Student: The target is the CRISPR-associated endoribonuclease Cas2 from Caldithrix abyssi DSM 13497.

Target sequence: MSHWLVLYDIRDAKRLRRVAKTIQNYGTRAQKSVFELEVEAEQISKLRKEIQKIIADEDYVVYFNLCEADWQKREKYGKGRYDEEPNEEYYIY

Starting nanobody, numbered sequentially: EVQLQESGGGLVQAGGSLRLSCAASGSISGINIMGWYRQAPGKQREVVAVILSNGAIWYVDSVKGRFTISRDNAKNTVYLQMNSLKPEDTAVYYCNVQRFRGGYTEEWGKGTLVTVSS

A model of the two together, with the target as the first chain:
């Protein structure tokens, strides 16, 4: 068993519902767009494959192993065309 | 490339408070995730708190109710308010930002030491 945090921003309502429903089979919602999982390594691999089939390039999903010492091993999905997303126009300054 | 500057660390007695700041500079458009991590001597770096571009926030259980992450969009600065500090909170605290615009990038601050004495 490892403790995982799954964070996401899904830009389509249908994909959002599918992603959330899929992750719910593996863990507990902690916050909007945030789940905590306590799962075996095989379960995380299975979840990744299921999510990859749902998400588009504009989406992102990040899997944090809360027990992992090397943060460079974090897994990300969705390369997105972020330069076209409305939230990219948010004003961070 | 984003440059990160942390401030606000120091020595504090147990039960005290500190506020950490992380100002991002350089190319800051499209930051998706900002957060605080910490590493105590001889221990693994752990995520403390994160805030997503869509407003979602997460805290590790050991700091829930004591720490508050916030973001000032006008200043592109993330804060960590740390109340009711305990000796086990002693660590180097790192700011981190992640961006997915034009591919994945990640930047770390240099860290700021927080020491909580009993």
């Amino acid at each position: 068993m490892s403790h995982w945090l799954v964070l996401y921003d899904i830009r389509d309502a249908k994909r959002l519902r599918r992603v959330a429903k899929t992750i719910q089979n593996y863990g507990t919602r902690a916050q909007k767009s945030v789940f905590e999982l306590e799962v075996e390594a095989e379960q995380i691999s299975k979840l990744r494959k299921e999510i990859q089939k749902i998400i588009a390039d504009e989406d992102y999903v990040v899997y944090f192993n809360l027990c992992e010492a090397d943060w460079q091993k974090r897994e990300k999905y969705g390369k997105g065309r972020y330069d076209e997303e409305p939230n990219e126009e948010y004003y961070i300054y | 490339e984003v440059q990160l500057q942390e401030s606000g660390g120091g020595l504090v007695q147990a039960g005290g408070s500190l506020r950490l700041s992380c100002a991002a500079s350089g190319s800051i458009s499209g930051i998706n995730i900002m957060g605080w991590y910490r590493q105590a001597p001889g221990k693994q770096r752990e995520v403390v708190a994160v805030i997503l571009s869509n407003g979602a926030i997460w805290y590790v259980d050991s700091v829930k109710g004591r720490f508050t992450i916030s973001r000032d969009n006008a200043k592109n600065t993330v804060y960590l308010q740390m109340n009711s500090l305990k000796p086990e909170d002693t660590a180097v605290y790192y700011c981190n930002v992640q961006r997915f615009r034009g591919g994945y990038t990640e930047e770390w601050g240099k860290g700021t030491l927080v020491t909580v004495s009993s």

Tutor: Every structure and binding outcome here comes from computation, not measurement.

Student: The first trial makes V50→I in the nanobody's CDR2 and R101→N in CDR3. V50 only grazes target L7, and R101 has no steady partner. What happens?

Tutor: The pair is predicted to improve binding and is carried forward. The pose shifts, and I50 rests against target L7 and F64, while N101 remains unpartnered. Isoleucine's extra carbon may fill a hydrophobic gap, though either swap could contribute.

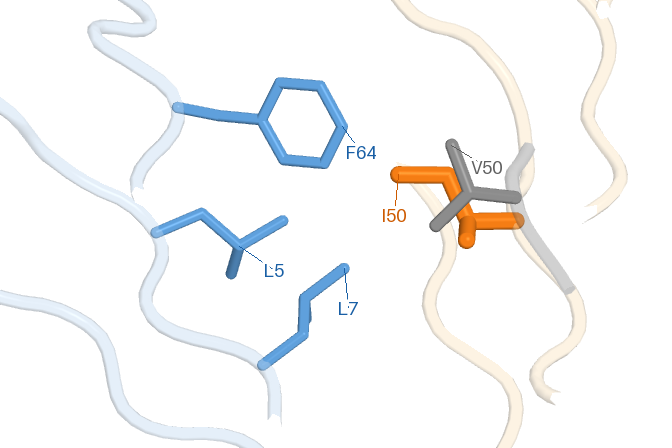
V50→I is shown near target L5, L7 and F64, with the old side chain gray, the new orange and the target blue. Here and below, any dashes link polar atoms that lie close in one sampled model; the text counts only contacts that most of the models share.

Student: What about I33→P with N101→R? I33, in CDR1, packs against target Y60 and V62, and N101 is free.

Tutor: Predicted binding is badly impaired, with no reliable pose. The starting design already had R101, so proline, which constrains the backbone, is the likelier cause.

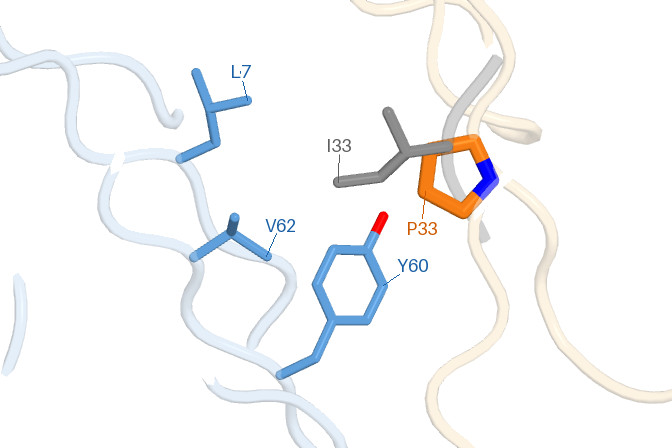
I33→P is overlaid on the earlier pose near target L7, Y60 and V62.

Student: Next come N54→Q and F100→W. CDR2's N54 hydrogen-bonds to target S33 and the Y8 backbone, and touches D9. CDR3's F100 lies against target Y60, V62, Y77, G78 and K79.

Tutor: They are predicted to impair binding severely, and the placement becomes uncertain. Both side chains grow, perhaps beyond the space available.

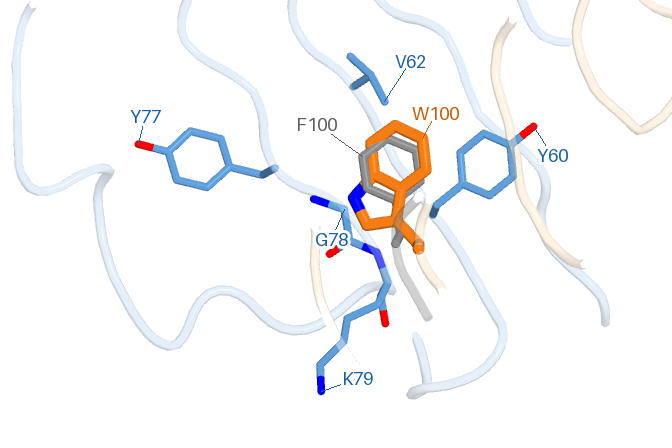
F100→W is overlaid on the earlier pose near target Y60, V62 and Y77 to K79.

Student: And F100→L with L52→E, where CDR2's L52 sits against target L7?

Tutor: Again the pair is predicted to impair binding greatly, with no trustworthy pose. Burying a charge beside leucine would be costly, although F100 also loses its ring.

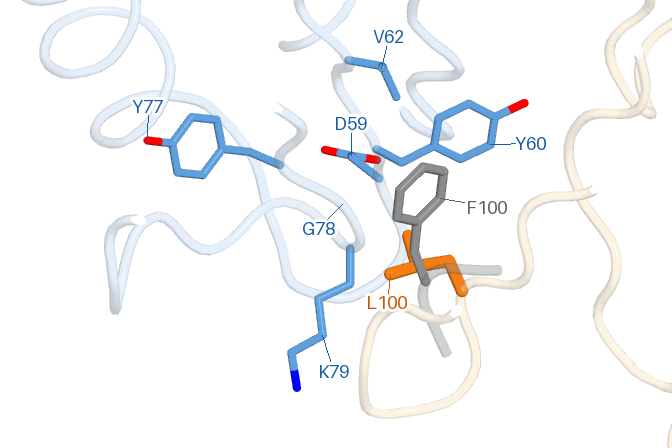
F100→L is overlaid on the earlier pose near target D59, Y60, V62 and K79.

Student: Suppose N54→Q comes with F100→I, changing the same hydrogen bonds and ring contacts as before?

Tutor: That is predicted to impair binding, though less than with tryptophan. The nanobody shifts: Q54 bonds to the backbone of target Q31 and K32, and I100 meets target L7, Y8, D9 and V62. Nanobody N32 loses target Y60, and I33 loses V62, which may explain the cost.

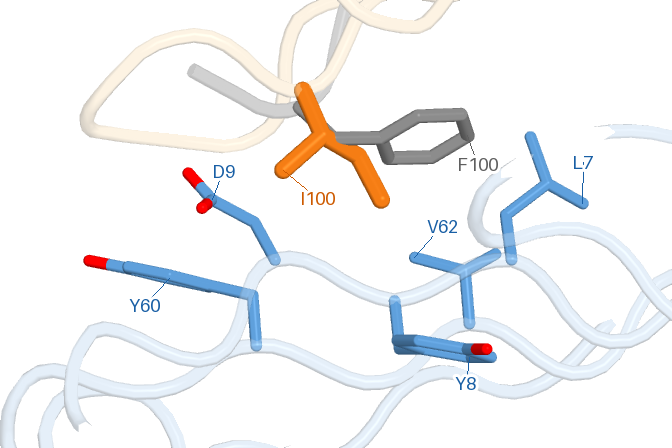
F100→I is shown near target L7, Y8, D9, Y60 and V62, with the old binder overlaid on the new pose.

Student: How about N54→H and Q98→Y? N54 bonds to target Y8 and S33, while CDR3's Q98 just brushes target V62 and F64.

Tutor: The prediction is much impaired binding, without a settled pose. Histidine may not reproduce asparagine's bonding geometry, or tyrosine may crowd the interface.

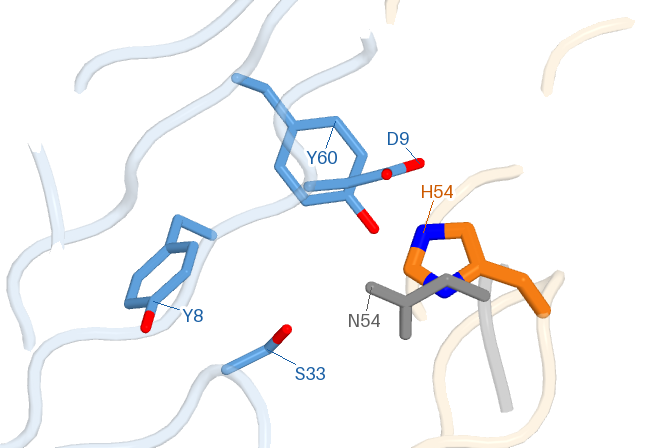
N54→H is overlaid on the earlier pose near target Y8, D9, S33 and Y60.

Student: Then L52→I and S53→Y in CDR2? L52 contacts target L7, and S53 hydrogen-bonds to target Y60.

Tutor: These are predicted to impair binding sharply, and no dependable pose emerges. Tyrosine probably cannot bond from serine's short distance, and isoleucine's earlier branching could alter packing.

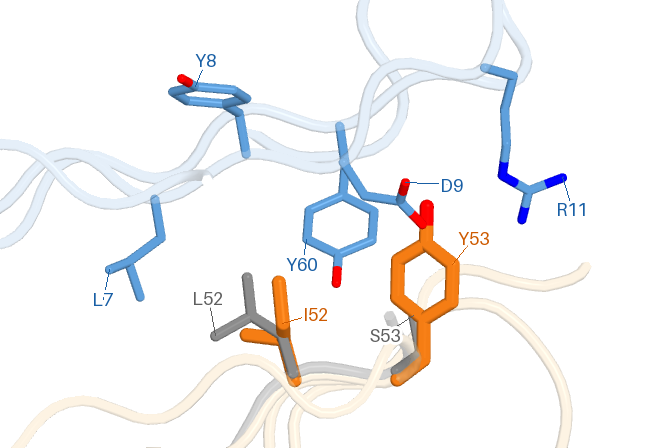
S53→Y and L52→I are overlaid on the earlier pose near target L7, Y8, D9, R11 and Y60.

Student: What of N32→L with G102→R? CDR1's N32 leans on target Y60 and makes a backbone hydrogen bond with it. CDR3's G102 has no lasting contact.

Tutor: Predicted binding is heavily impaired, and the pose is unresolved. Asparagine and glycine both allow unusual backbone angles, so either loop might lose its shape.

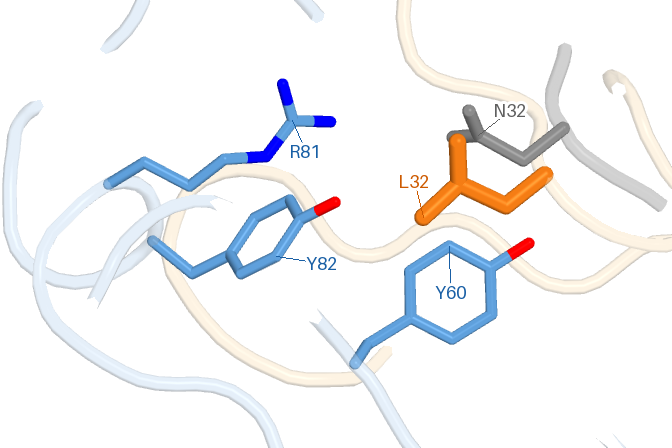
N32→L is shown near target Y60, R81 and Y82.

Student: Now I33→W and L52→F, replacing side chains that touch target Y60 and V62, and target L7, respectively?

Tutor: Together they are predicted to impair binding greatly, leaving no credible pose. These target strands may lack room for added rings.

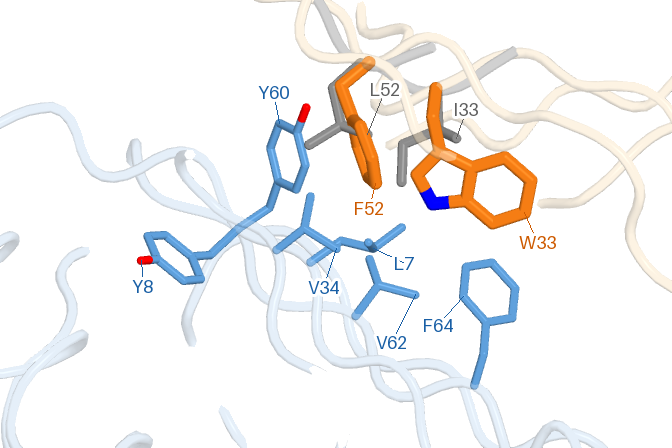
L52→F and I33→W are overlaid on the earlier pose near target L7, V34, Y60, V62 and F64.

Student: And L52→Y with F100→W, at the contacts with target L7 and the patch around Y60?

Tutor: Modelled binding is again far poorer, with no clear placement. Crowding is plausible at either position.

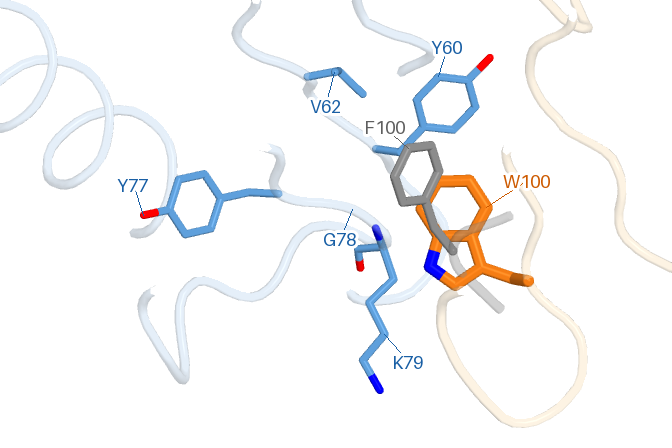
F100→W is overlaid on the earlier pose near target Y60, V62 and Y77 to K79.

Student: Consider F100→L and Y104→K, both in CDR3. F100 covers that same patch, and Y104 rests on target K76.

Tutor: They are predicted to impair binding severely, and the pose is unreliable. A new lysine could repel target K76, but F100→L prevents assigning blame.

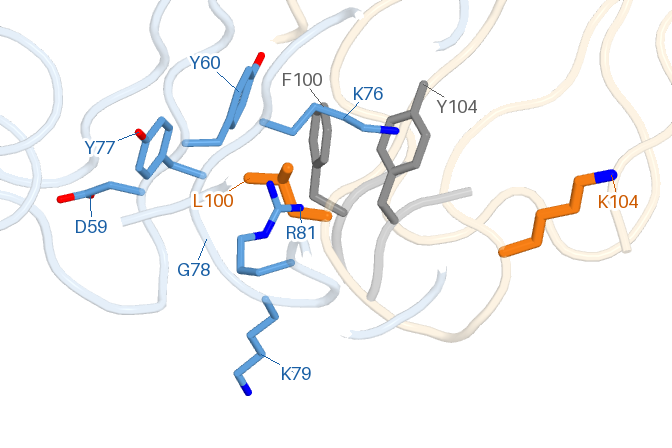
F100→L and Y104→K are shown near target Y60, K76, Y77, K79 and R81.

Student: What about I57→T and Y104→F? CDR2's I57 has a backbone hydrogen bond with target Q31, and Y104 touches target K76.

Tutor: Predicted binding is greatly impaired, with no convincing pose. The contacts don't explain it, since threonine keeps the backbone and phenylalanine keeps the ring.

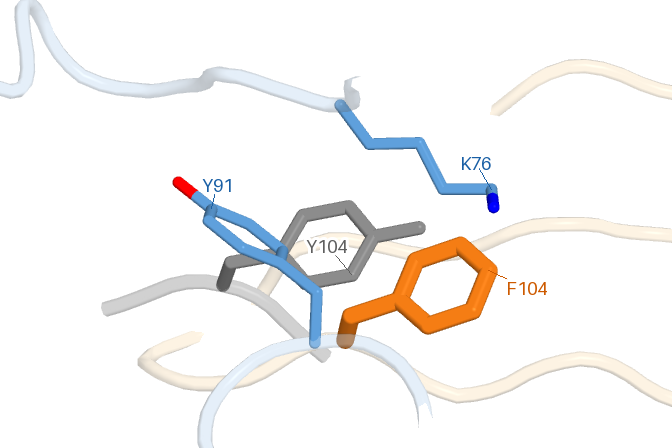
Y104→F is shown near target K76 and Y91.

Student: Next, M34→A with F100→I? CDR1's M34 has no steady partner, while F100 spans target Y60, V62 and Y77 to K79.

Tutor: This pair is predicted to improve binding and joins the best design so far. The pose shifts, with I100 against target Y60 and A34 still unpartnered. Nanobody S53 gains a backbone hydrogen bond with Y60, and N101 bonds to the target's D59 backbone. Smaller side chains may let the loops settle differently. F100→I fared worse alongside N54→Q, so its context appears to matter.

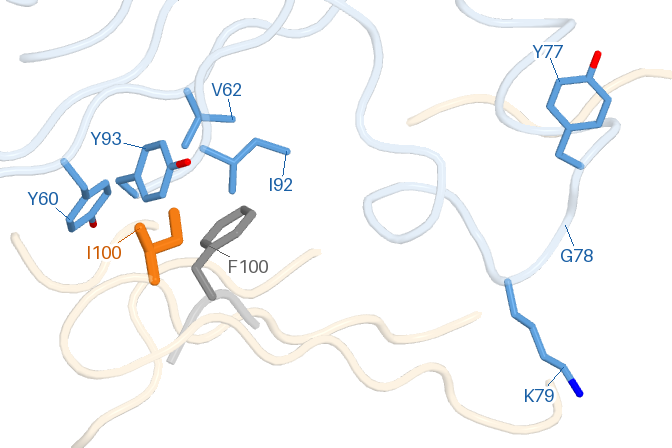
F100→I is shown near target Y60, V62, K79, I92 and Y93.

Student: From there, I50→E and N54→G? I50 packs against target L7 and F64, and N54 still bonds to target Y8 and S33.

Tutor: The swaps are predicted to impair binding drastically, and no firm pose remains. Glutamate probably suits that oily patch poorly, and glycine has no side chain for bonding.

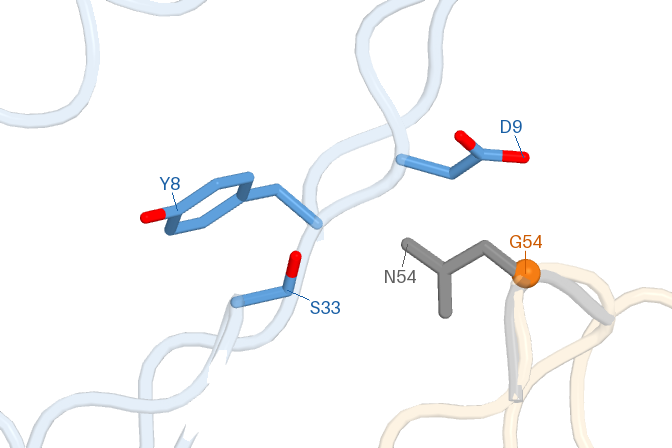
N54→G is overlaid on the earlier pose near target Y8, D9 and S33.

Student: And N32→Q with S53→G, when both old residues hydrogen-bond to target Y60?

Tutor: They are predicted to impair binding greatly. Q32 keeps its bond and packing, but G53 only skims Y60. That points toward the lost serine bonds, without isolating them.

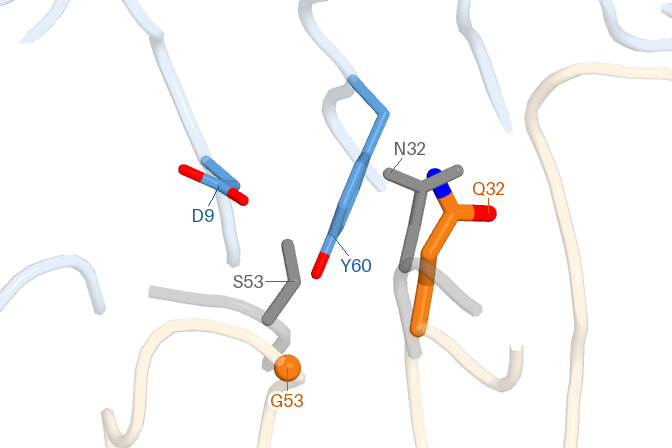
N32→Q and S53→G are shown near target D9 and Y60.

Student: How about L52→P and N101→R? L52 touches target L7, and N101 now bonds to the target's D59 backbone.

Tutor: Binding is predicted to be much impaired, with the placement in doubt. Proline could distort CDR2, and arginine may be too long to keep the D59 bond.

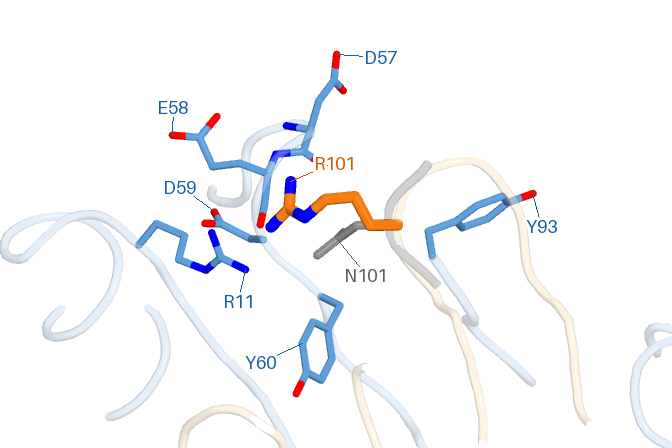
N101→R is overlaid on the earlier pose near target R11, D57, E58, D59 and Y60.

Student: What if I57→T accompanies N101→G, at the residues bonding to target Q31 and D59?

Tutor: That is predicted to impair binding. T57 only brushes target Q31 and V34, and G101 has no steady contact. Either lost hydrogen bond could account for it.

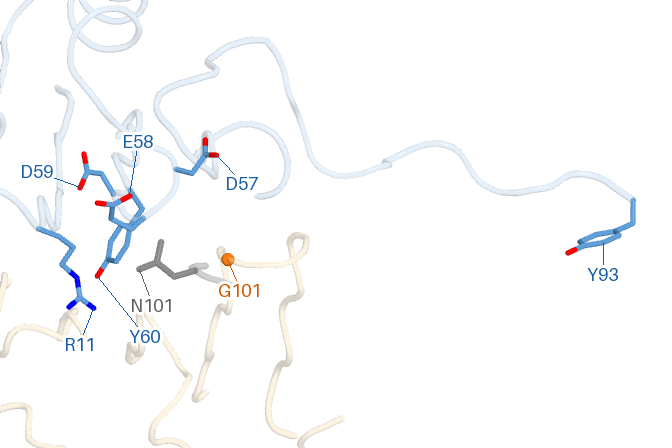
N101→G is shown near target R11, D57, E58, D59 and Y60.

Student: And I57→S with E106→Y? I57 bonds to target Q31, while CDR3's E106 has no stable partner in this design.

Tutor: The pair is predicted to impair binding substantially, with no secure pose. A small polar residue may support CDR2 poorly, or tyrosine may intrude.

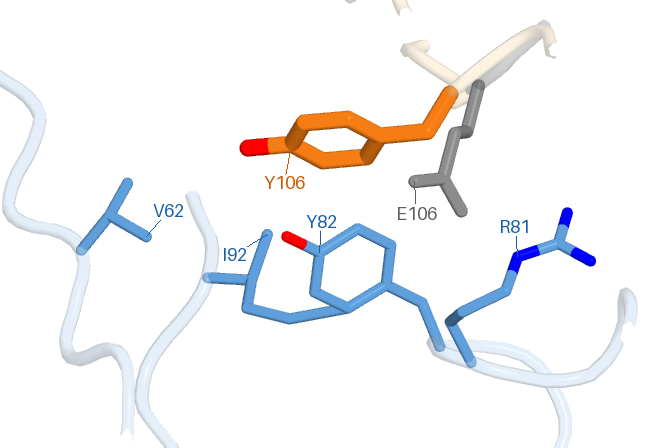
E106→Y is overlaid on the earlier pose near target V62, R81, Y82 and I92.

Student: What about I33→V and I57→M? I33 sits against target Y60 and V62, and I57 has its Q31 bond.

Tutor: These are predicted to improve binding, and both are kept. V33 lightly touches target Y60, V62 and F64, and M57 grazes target Q31 and V34, losing the bond. Those looser contacts don't explain the gain, but nanobody L52 now also packs against target Y8, which may help.

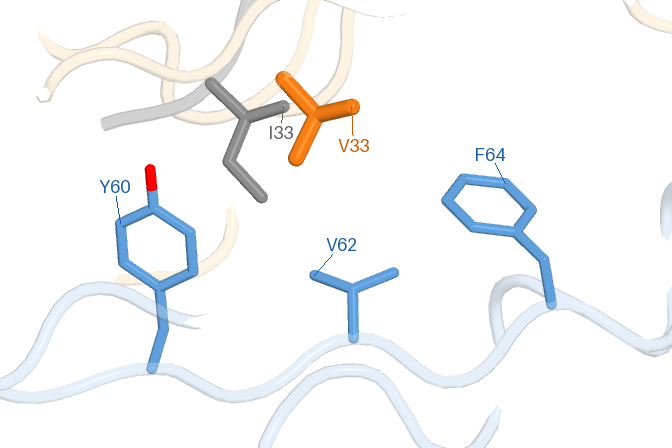
I33→V is shown near target Y60, V62 and F64.

Student: Which design comes out best overall?

Tutor: The one carrying I33→V, M34→A, V50→I, I57→M, F100→I and R101→N. It is predicted to bind far better than the start, with moderate confidence in the interface.

Final sequence: EVQLQESGGGLVQAGGSLRLSCAASGSISGINVAGWYRQAPGKQREVVAIILSNGAMWYVDSVKGRFTISRDNAKNTVYLQMNSLKPEDTAVYYCNVQRINGGYTEEWGKGTLVTVSS

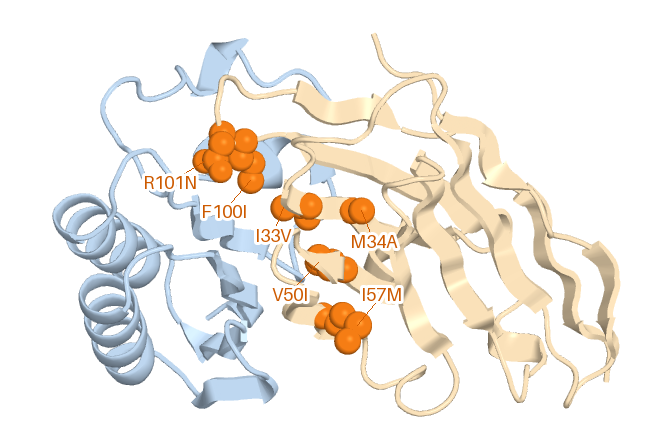
The final complex shows the target in pale blue, the binder in pale orange and the changed side chains as orange spheres.

Student: So what does this target want from a binder?

Tutor: The predictions favor modest hydrophobic side chains against its strands: nanobody I50 on target L7 and F64, L52 on L7, Y8 and Y60, and I100 on Y60 and K79. Nanobody W58, never swapped, covers target L5, V34 and L66 and bonds to E36.

Around these, they favor short polar residues: nanobody N32 and S53 bonding to target Y60, N54 to the Y8 backbone, and N101 to the D59 backbone. Nanobody position 57 fares better with isoleucine or methionine than with serine or threonine.

They disfavor charge at nanobody positions 50 and 52, proline at 33 or 52, larger rings at 33, 52, 53 or 100, and glycine in place of the bonding residues. Because every swap comes paired, these preferences remain inferences.